Designing a nanobody against GTP cyclohydrolase I

A tyrosine on one of the target's strands lies at the centre of this site, with side chains from all three of the starting nanobody's CDR loops gathered around it. The target is GTP cyclohydrolase I from Calditrichota, possibly a single domain of it.

Target sequence: MADDLIVIRDIPFYSLCEHHLLPFFGKVHLAYIPRQNKVSGFSAITRLVDIFSRRLQIQERLTRQIANALMQFLDPRGVLVIVDAQQLCVSMRGTKKDSVRTVTRATRGEISPDCLPLLGFKTS

Starting nanobody: QVQLQESGGGLVQAGGSLRLSCVASGRITSDIAMVWFRQAPGKERKFVAAIPRIGTMYAESVKGRFTISRDNAKNTVHLQMNSLKPEDTAVYYCHSVDLRSEKQYWGKGTQVTVSS

Residues are numbered sequentially along each chain, without an antibody numbering scheme, so the target's central tyrosine is Tyr14. All structures and outcomes here are computed, and none has been confirmed by experiment. Each step makes substitutions in the nanobody and is compared with the current lead, initially the starting design.

The first step is D98N + E102D in CDR3. Asp98 has no lasting target contact, while Glu102 lies against the target's Phe25, forms salt bridges with Lys27 and Arg101, and hydrogen-bonds to Gln86. Modelled in complex with the target, the variant is a much weaker binder. Asp102 keeps both salt bridges but loses Phe25 and Gln86, and Asn98 adds no contact. Shorter reach at 102 is a plausible cause, though the substitutions are not separated.

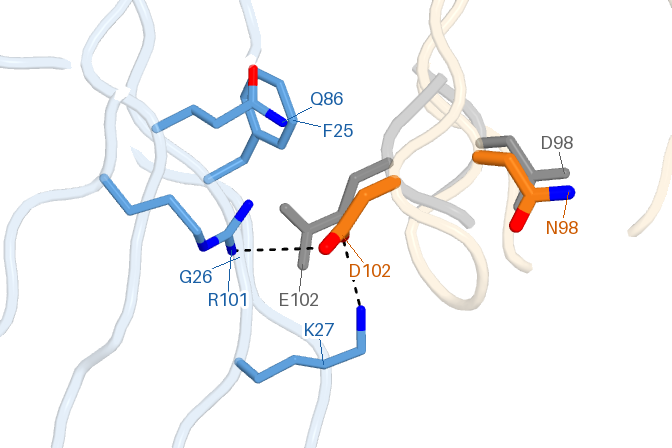
D98N + E102D near the target's Phe25, Lys27, Gln86 and Arg101, with old side chains gray, new ones orange and target residues blue. The close-ups each come from a single predicted structure, whose polar contacts are dashed; the text counts only contacts that most of the models share.

P52T replaces a CDR2 proline that rests on the target's Tyr14. Owing to this substitution, the predicted complex weakens sharply. No reliable pose emerges, but proline may both fix the loop's shape and offer the aromatic ring a nonpolar surface.

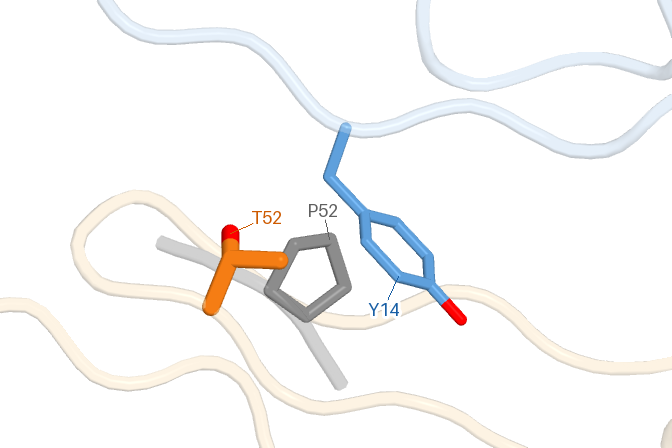
P52T beside the target's Tyr14.

V35I + R53Y alters a CDR1 valine touching the target's Tyr14 and a CDR2 arginine that pairs with the target's Asp50 and both contacts Pro12 and hydrogen-bonds to its backbone. The computed verdict is neutral, and the lead stays. Ile35 still touches Tyr14, while Tyr53 gives up Pro12 and trades the salt bridge for a hydrogen bond to Asp50. Opposing effects could be hidden in the pair.

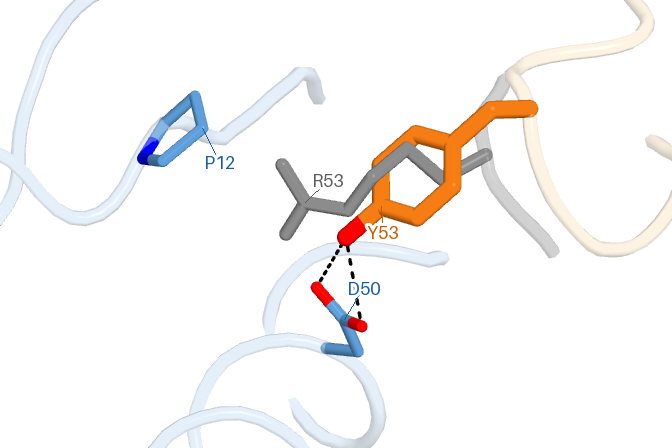
R53Y with the target's Pro12 and Asp50.

V35I alone adds one carbon to that valine against the target's Tyr14. Predicted affinity falls. Ile35 keeps the same partner, so the contacts do not explain the loss, although crowding is possible. By comparison, R53Y seems to have offset this cost in the previous step.

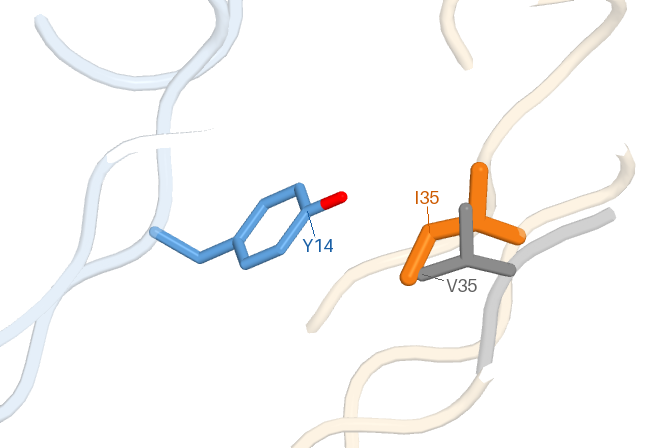
V35I next to the target's Tyr14.

L99I changes a CDR3 leucine that leans on the target's Tyr14 and makes a backbone hydrogen bond to Lys27. The substitution is predicted to weaken binding. Ile99 keeps both contacts and adds Pro12 and Phe13, but the nanobody's Arg53 loses its bond to Pro12 and its Met57 leaves Tyr14. Branching closer to the backbone may nudge the whole interface out of place.

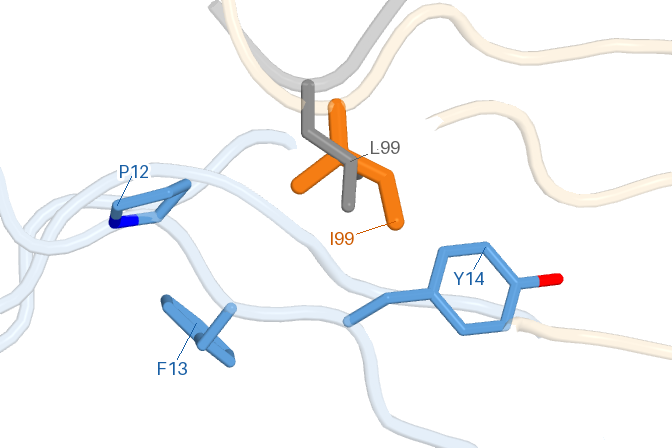
L99I among the target's Pro12, Phe13 and Tyr14.

R100M replaces a CDR3 arginine whose only contact is a backbone hydrogen bond to the target's Lys27. For predicted binding it is beneficial, and the variant becomes the current lead. Met100 retains that bond and settles against the target's Pro12. The gain probably comes from this nonpolar contact, perhaps helped by removing a positive charge near Lys27.

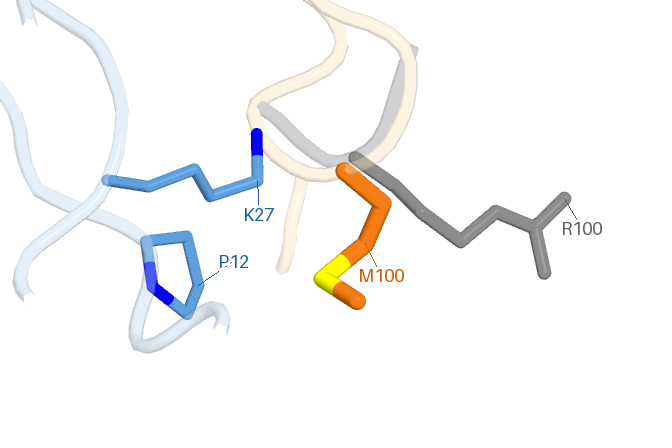
R100M with the target's Pro12 and Lys27.

V97R acts on a CDR3 valine that sits against the target's Phe25. The modelled variant is a far weaker binder and has no dependable placement. A long, charged side chain is probably hard to accommodate where a compact hydrophobic one meets an aromatic ring.

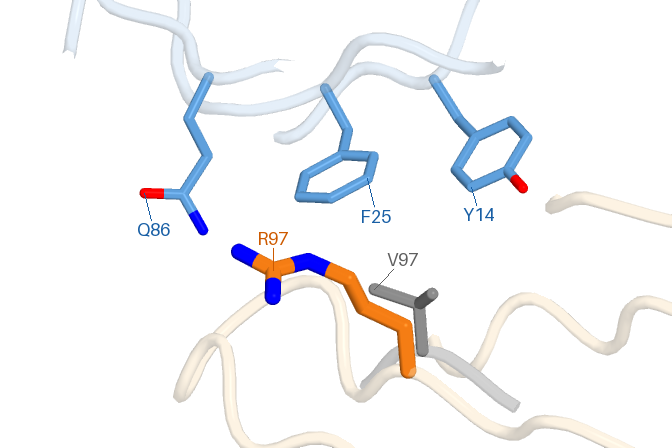
V97R near the target's Tyr14, Phe25 and Gln86.

I54T + E102L changes two loops. In CDR2, Ile54 touches the target's Asp50 and Arg54, while Glu102 holds Lys27, Arg101 and Gln86 and lies along Phe25 and Gly26. With this pair, the predicted complex weakens greatly, and its arrangement is uncertain. Leucine cannot make glutamate's salt bridges, but this step cannot distinguish that loss from the effect of Thr54.

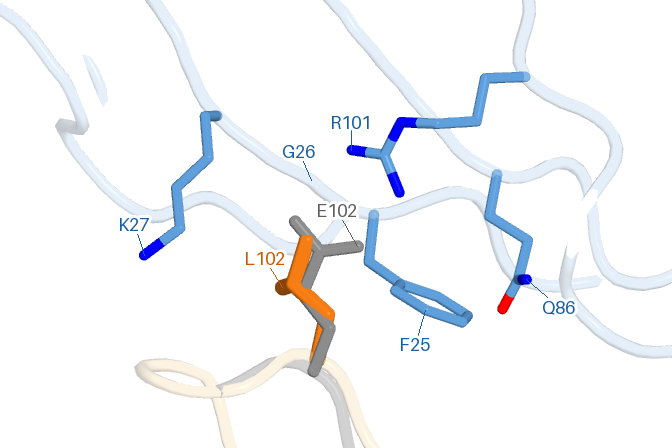
E102L with the target's Phe25, Gly26, Lys27, Gln86 and Arg101.

E102K reverses the charge of the glutamate that bridges the target's Lys27 and Arg101. The computed result is a large loss. There is no trustworthy pose to inspect, but repulsion from those two basic residues is the likely reason.

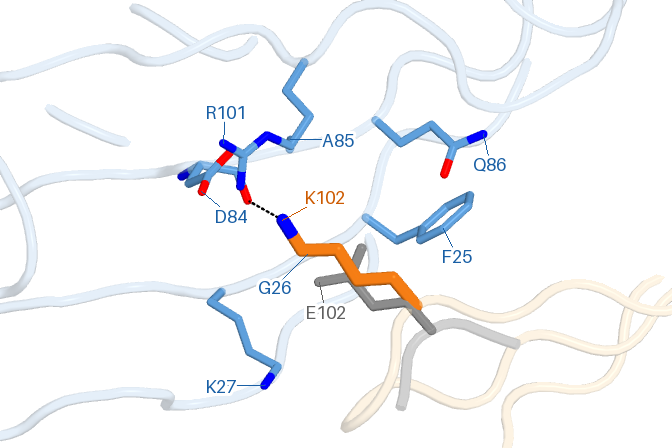
E102K near the target's Phe25, Lys27, Gln86 and Arg101.

G55H adds a side chain to a CDR2 glycine that only grazes the target's Arg54. Predicted affinity improves, and this becomes the current lead, with Met100 retained. His55 lies against Arg54 and hydrogen-bonds to it, while the nanobody's Ile54 loses its contacts with the target's Asp50 and Arg54. A direct polar partner for the arginine appears to be worth more than that lost packing.

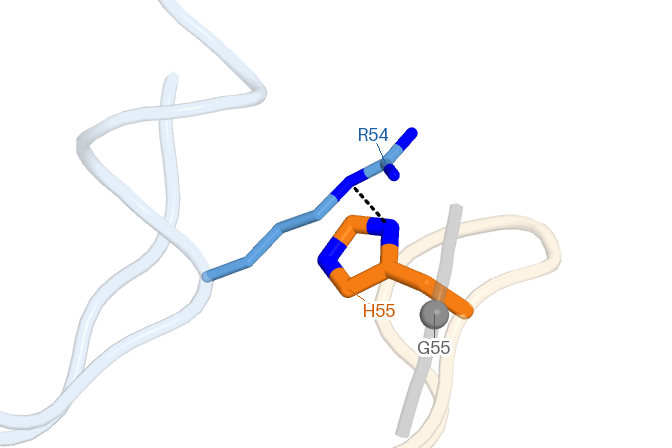
G55H beside the target's Arg54.

V35K + L99W changes two neighbours of the target's Tyr14. Val35 now only brushes the ring, while Leu99 rests on it and keeps its backbone bond to Lys27. The pair is predicted to weaken binding severely, and no convincing pose results. Either a buried lysine charge or the bulk of tryptophan could be responsible.

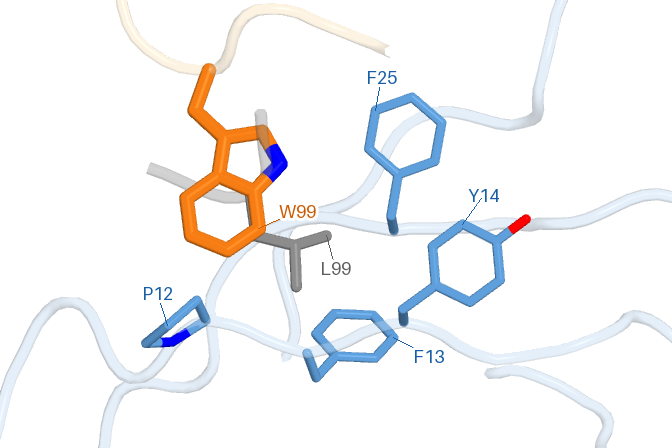
L99W, with the variant laid onto the earlier design's pose, near the target's Pro12, Phe13, Tyr14 and Phe25.

P52I + R53K replaces the proline on the target's Tyr14 and the adjacent arginine, which in this lead makes only slight contact with the target's Pro12 and Asp50. For predicted binding, the combination is strongly detrimental and leaves the pose unresolved. Removing proline could suffice, as it did with P52T, so little can be concluded about lysine at 53.

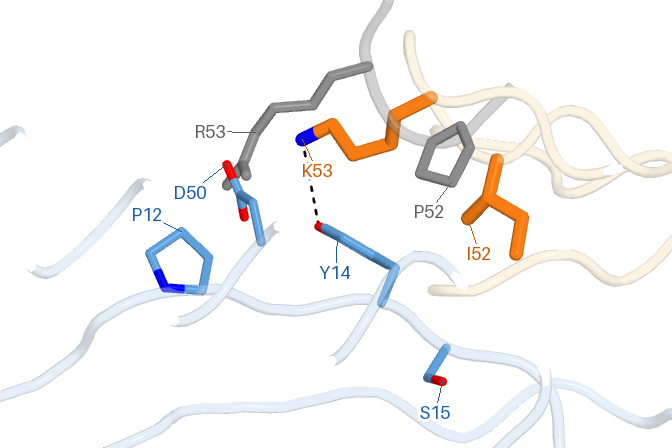
P52I + R53K with the target's Pro12, Tyr14, Ser15 and Asp50.

V35T + H55D alters the valine at the edge of the target's Tyr14 and the histidine bonded to the target's Arg54. In the modelled complex the variant is a stronger binder, and both substitutions pass into the current lead. Thr35, about the size of valine, hydrogen-bonds to Tyr14, and Asp55 forms a salt bridge with Arg54. The nanobody's Pro52, Met57 and Leu99 also gain contacts with the target's Arg54, Arg55 and Phe25, respectively. Both new residues suit their partners chemically, but neither can be credited alone.

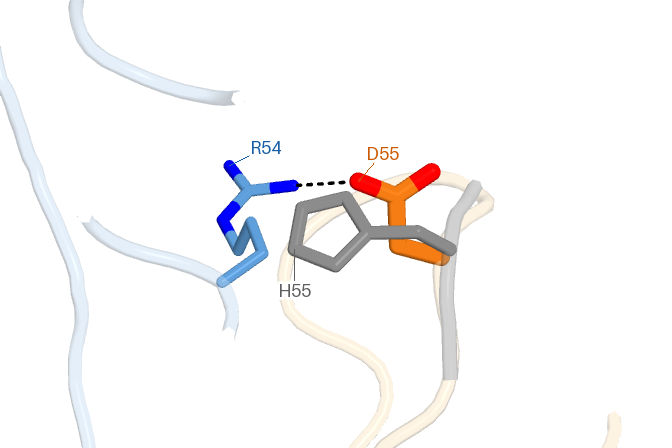
H55D beside the target's Arg54.

R53V removes an arginine that now forms a salt bridge with the target's Asp50, while also lying near the like charge of the target's Arg54. As a result, the predicted complex weakens markedly. Val53 makes no sustained contact, and the nanobody's Phe47 and Leu99 lose the target's Pro23 and Phe25. Since tyrosine seemed acceptable here in an earlier design, the requirement may be a side chain that can reach and bond to Asp50, charged or not.

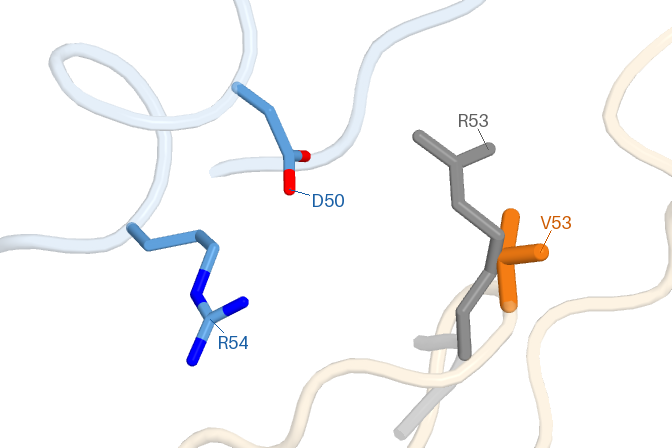
R53V with the target's Asp50 and Arg54.

V97I enlarges a valine that now touches both Tyr14 and Phe25 of the target. The computed verdict is no real change, so the lead keeps valine. Ile97 contacts the same two rings, while the nanobody's Leu99 loses Phe25. The position seems to accept a little more hydrophobic bulk without profiting from it.

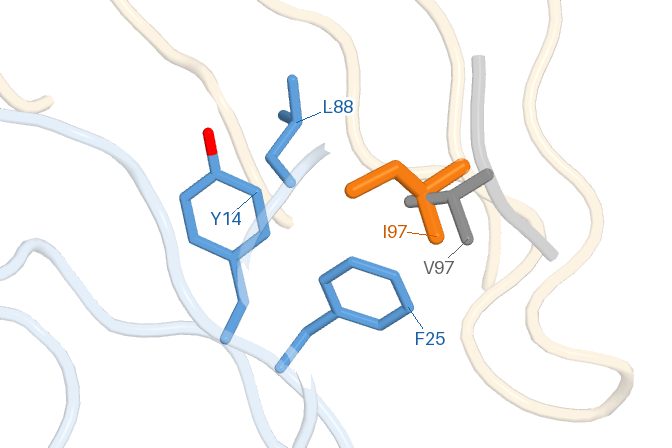
V97I near the target's Tyr14, Phe25 and Leu88.

E102K returns in the current lead, where Glu102 still contacts the target's Phe25, Lys27, Gln86 and Arg101. Predicted affinity drops steeply. This time a pose is available, with Lys102 against Gln86, close to the positive Arg101 and without either salt bridge. The nanobody's Leu99 also loses its backbone bond to Lys27. The picture supports charge mismatch as the cause.

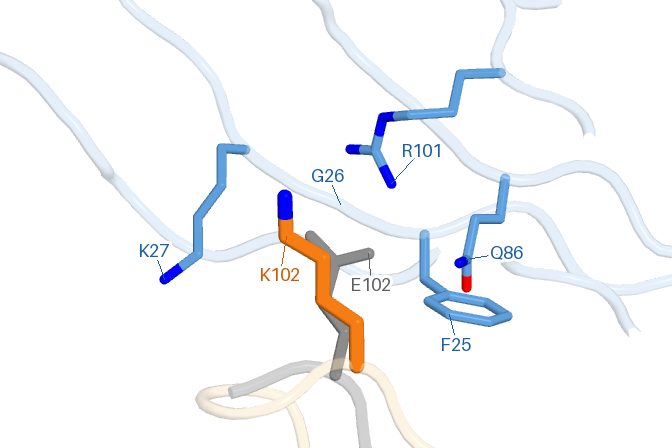
E102K with the target's Phe25, Lys27, Gln86 and Arg101.

E102L, now on its own, puts an uncharged residue in place of the glutamate paired with the target's Lys27 and Arg101. It is predicted to weaken binding greatly. Leu102 touches Gly26 and Lys27 but makes none of the polar bonds, and the nanobody's Leu99 and Met100 lose the target's Phe25 and Pro12. Avoiding repulsion is apparently not enough, and the acid itself seems to anchor CDR3.

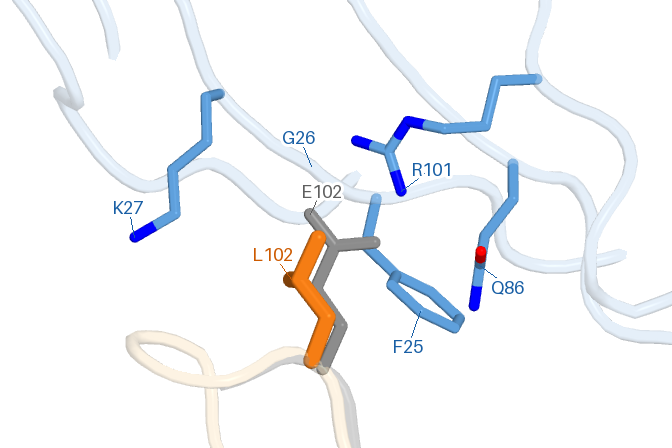
E102L with the target's Phe25, Gly26, Lys27, Gln86 and Arg101.

A50R replaces a small CDR2 alanine tucked against the target's Tyr14. For predicted binding it is highly detrimental, with no credible pose. Arginine probably lacks room here, and its charge may be unwelcome near the target's Arg54.

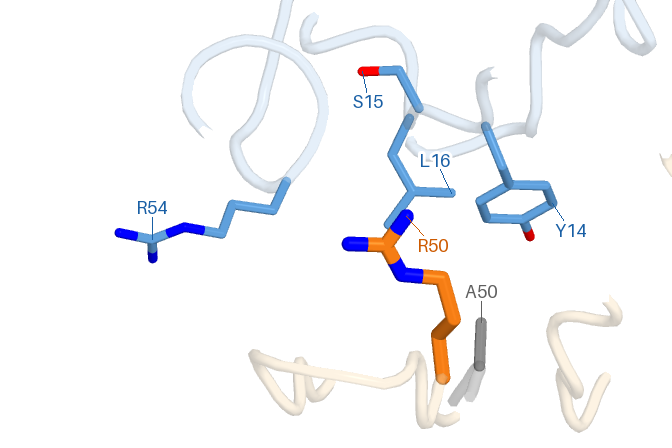
A50R near the target's Tyr14, Ser15, Leu16 and Arg54.

The best design overall is the lead carrying V35T + G55D + R100M. Its interface is modelled with confidence, and it is predicted to bind far better than the starting nanobody.

Final nanobody: QVQLQESGGGLVQAGGSLRLSCVASGRITSDIAMTWFRQAPGKERKFVAAIPRIDTMYAESVKGRFTISRDNAKNTVHLQMNSLKPEDTAVYYCHSVDLMSEKQYWGKGTQVTVSS

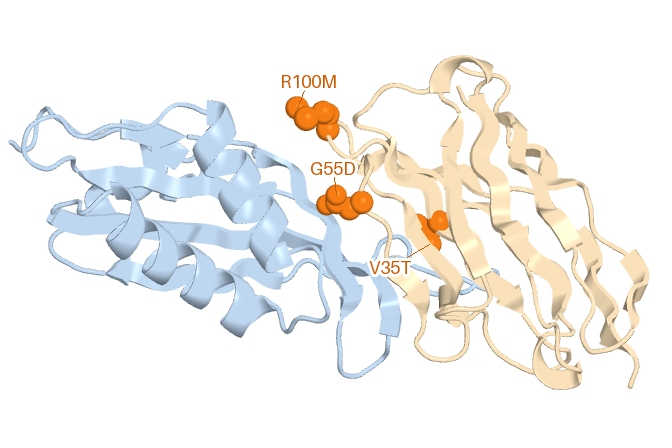
The whole final complex, with the target pale blue, the nanobody pale orange and the side chains that differ from the start as orange spheres.

The predictions favor a close, mostly nonpolar fit around the target's Tyr14 and Phe25. The nanobody supplies this with small residues at 33 and 50, proline at 52, methionine at 57, valine or isoleucine at 97 and leucine at 99. Thr35 adds a hydrogen bond to Tyr14, and Met100 covers the target's Pro12. The framework's Phe37, Phe47 and Trp106 cover the target's Leu16, Pro23, Leu88 and Val90, although no step tests them.

Around that core, the predictions favor complementary polar partners: glutamate at 102 for the target's Lys27, Arg101 and Gln86, aspartate or histidine at 55 for its Arg54, and a long hydrogen-bond donor at 53 for its Asp50. They argue against losing the acid at 102, replacing Pro52, putting a short nonpolar residue at 53, using isoleucine at 35 or 99, and pushing long basic side chains against the target's two aromatic rings.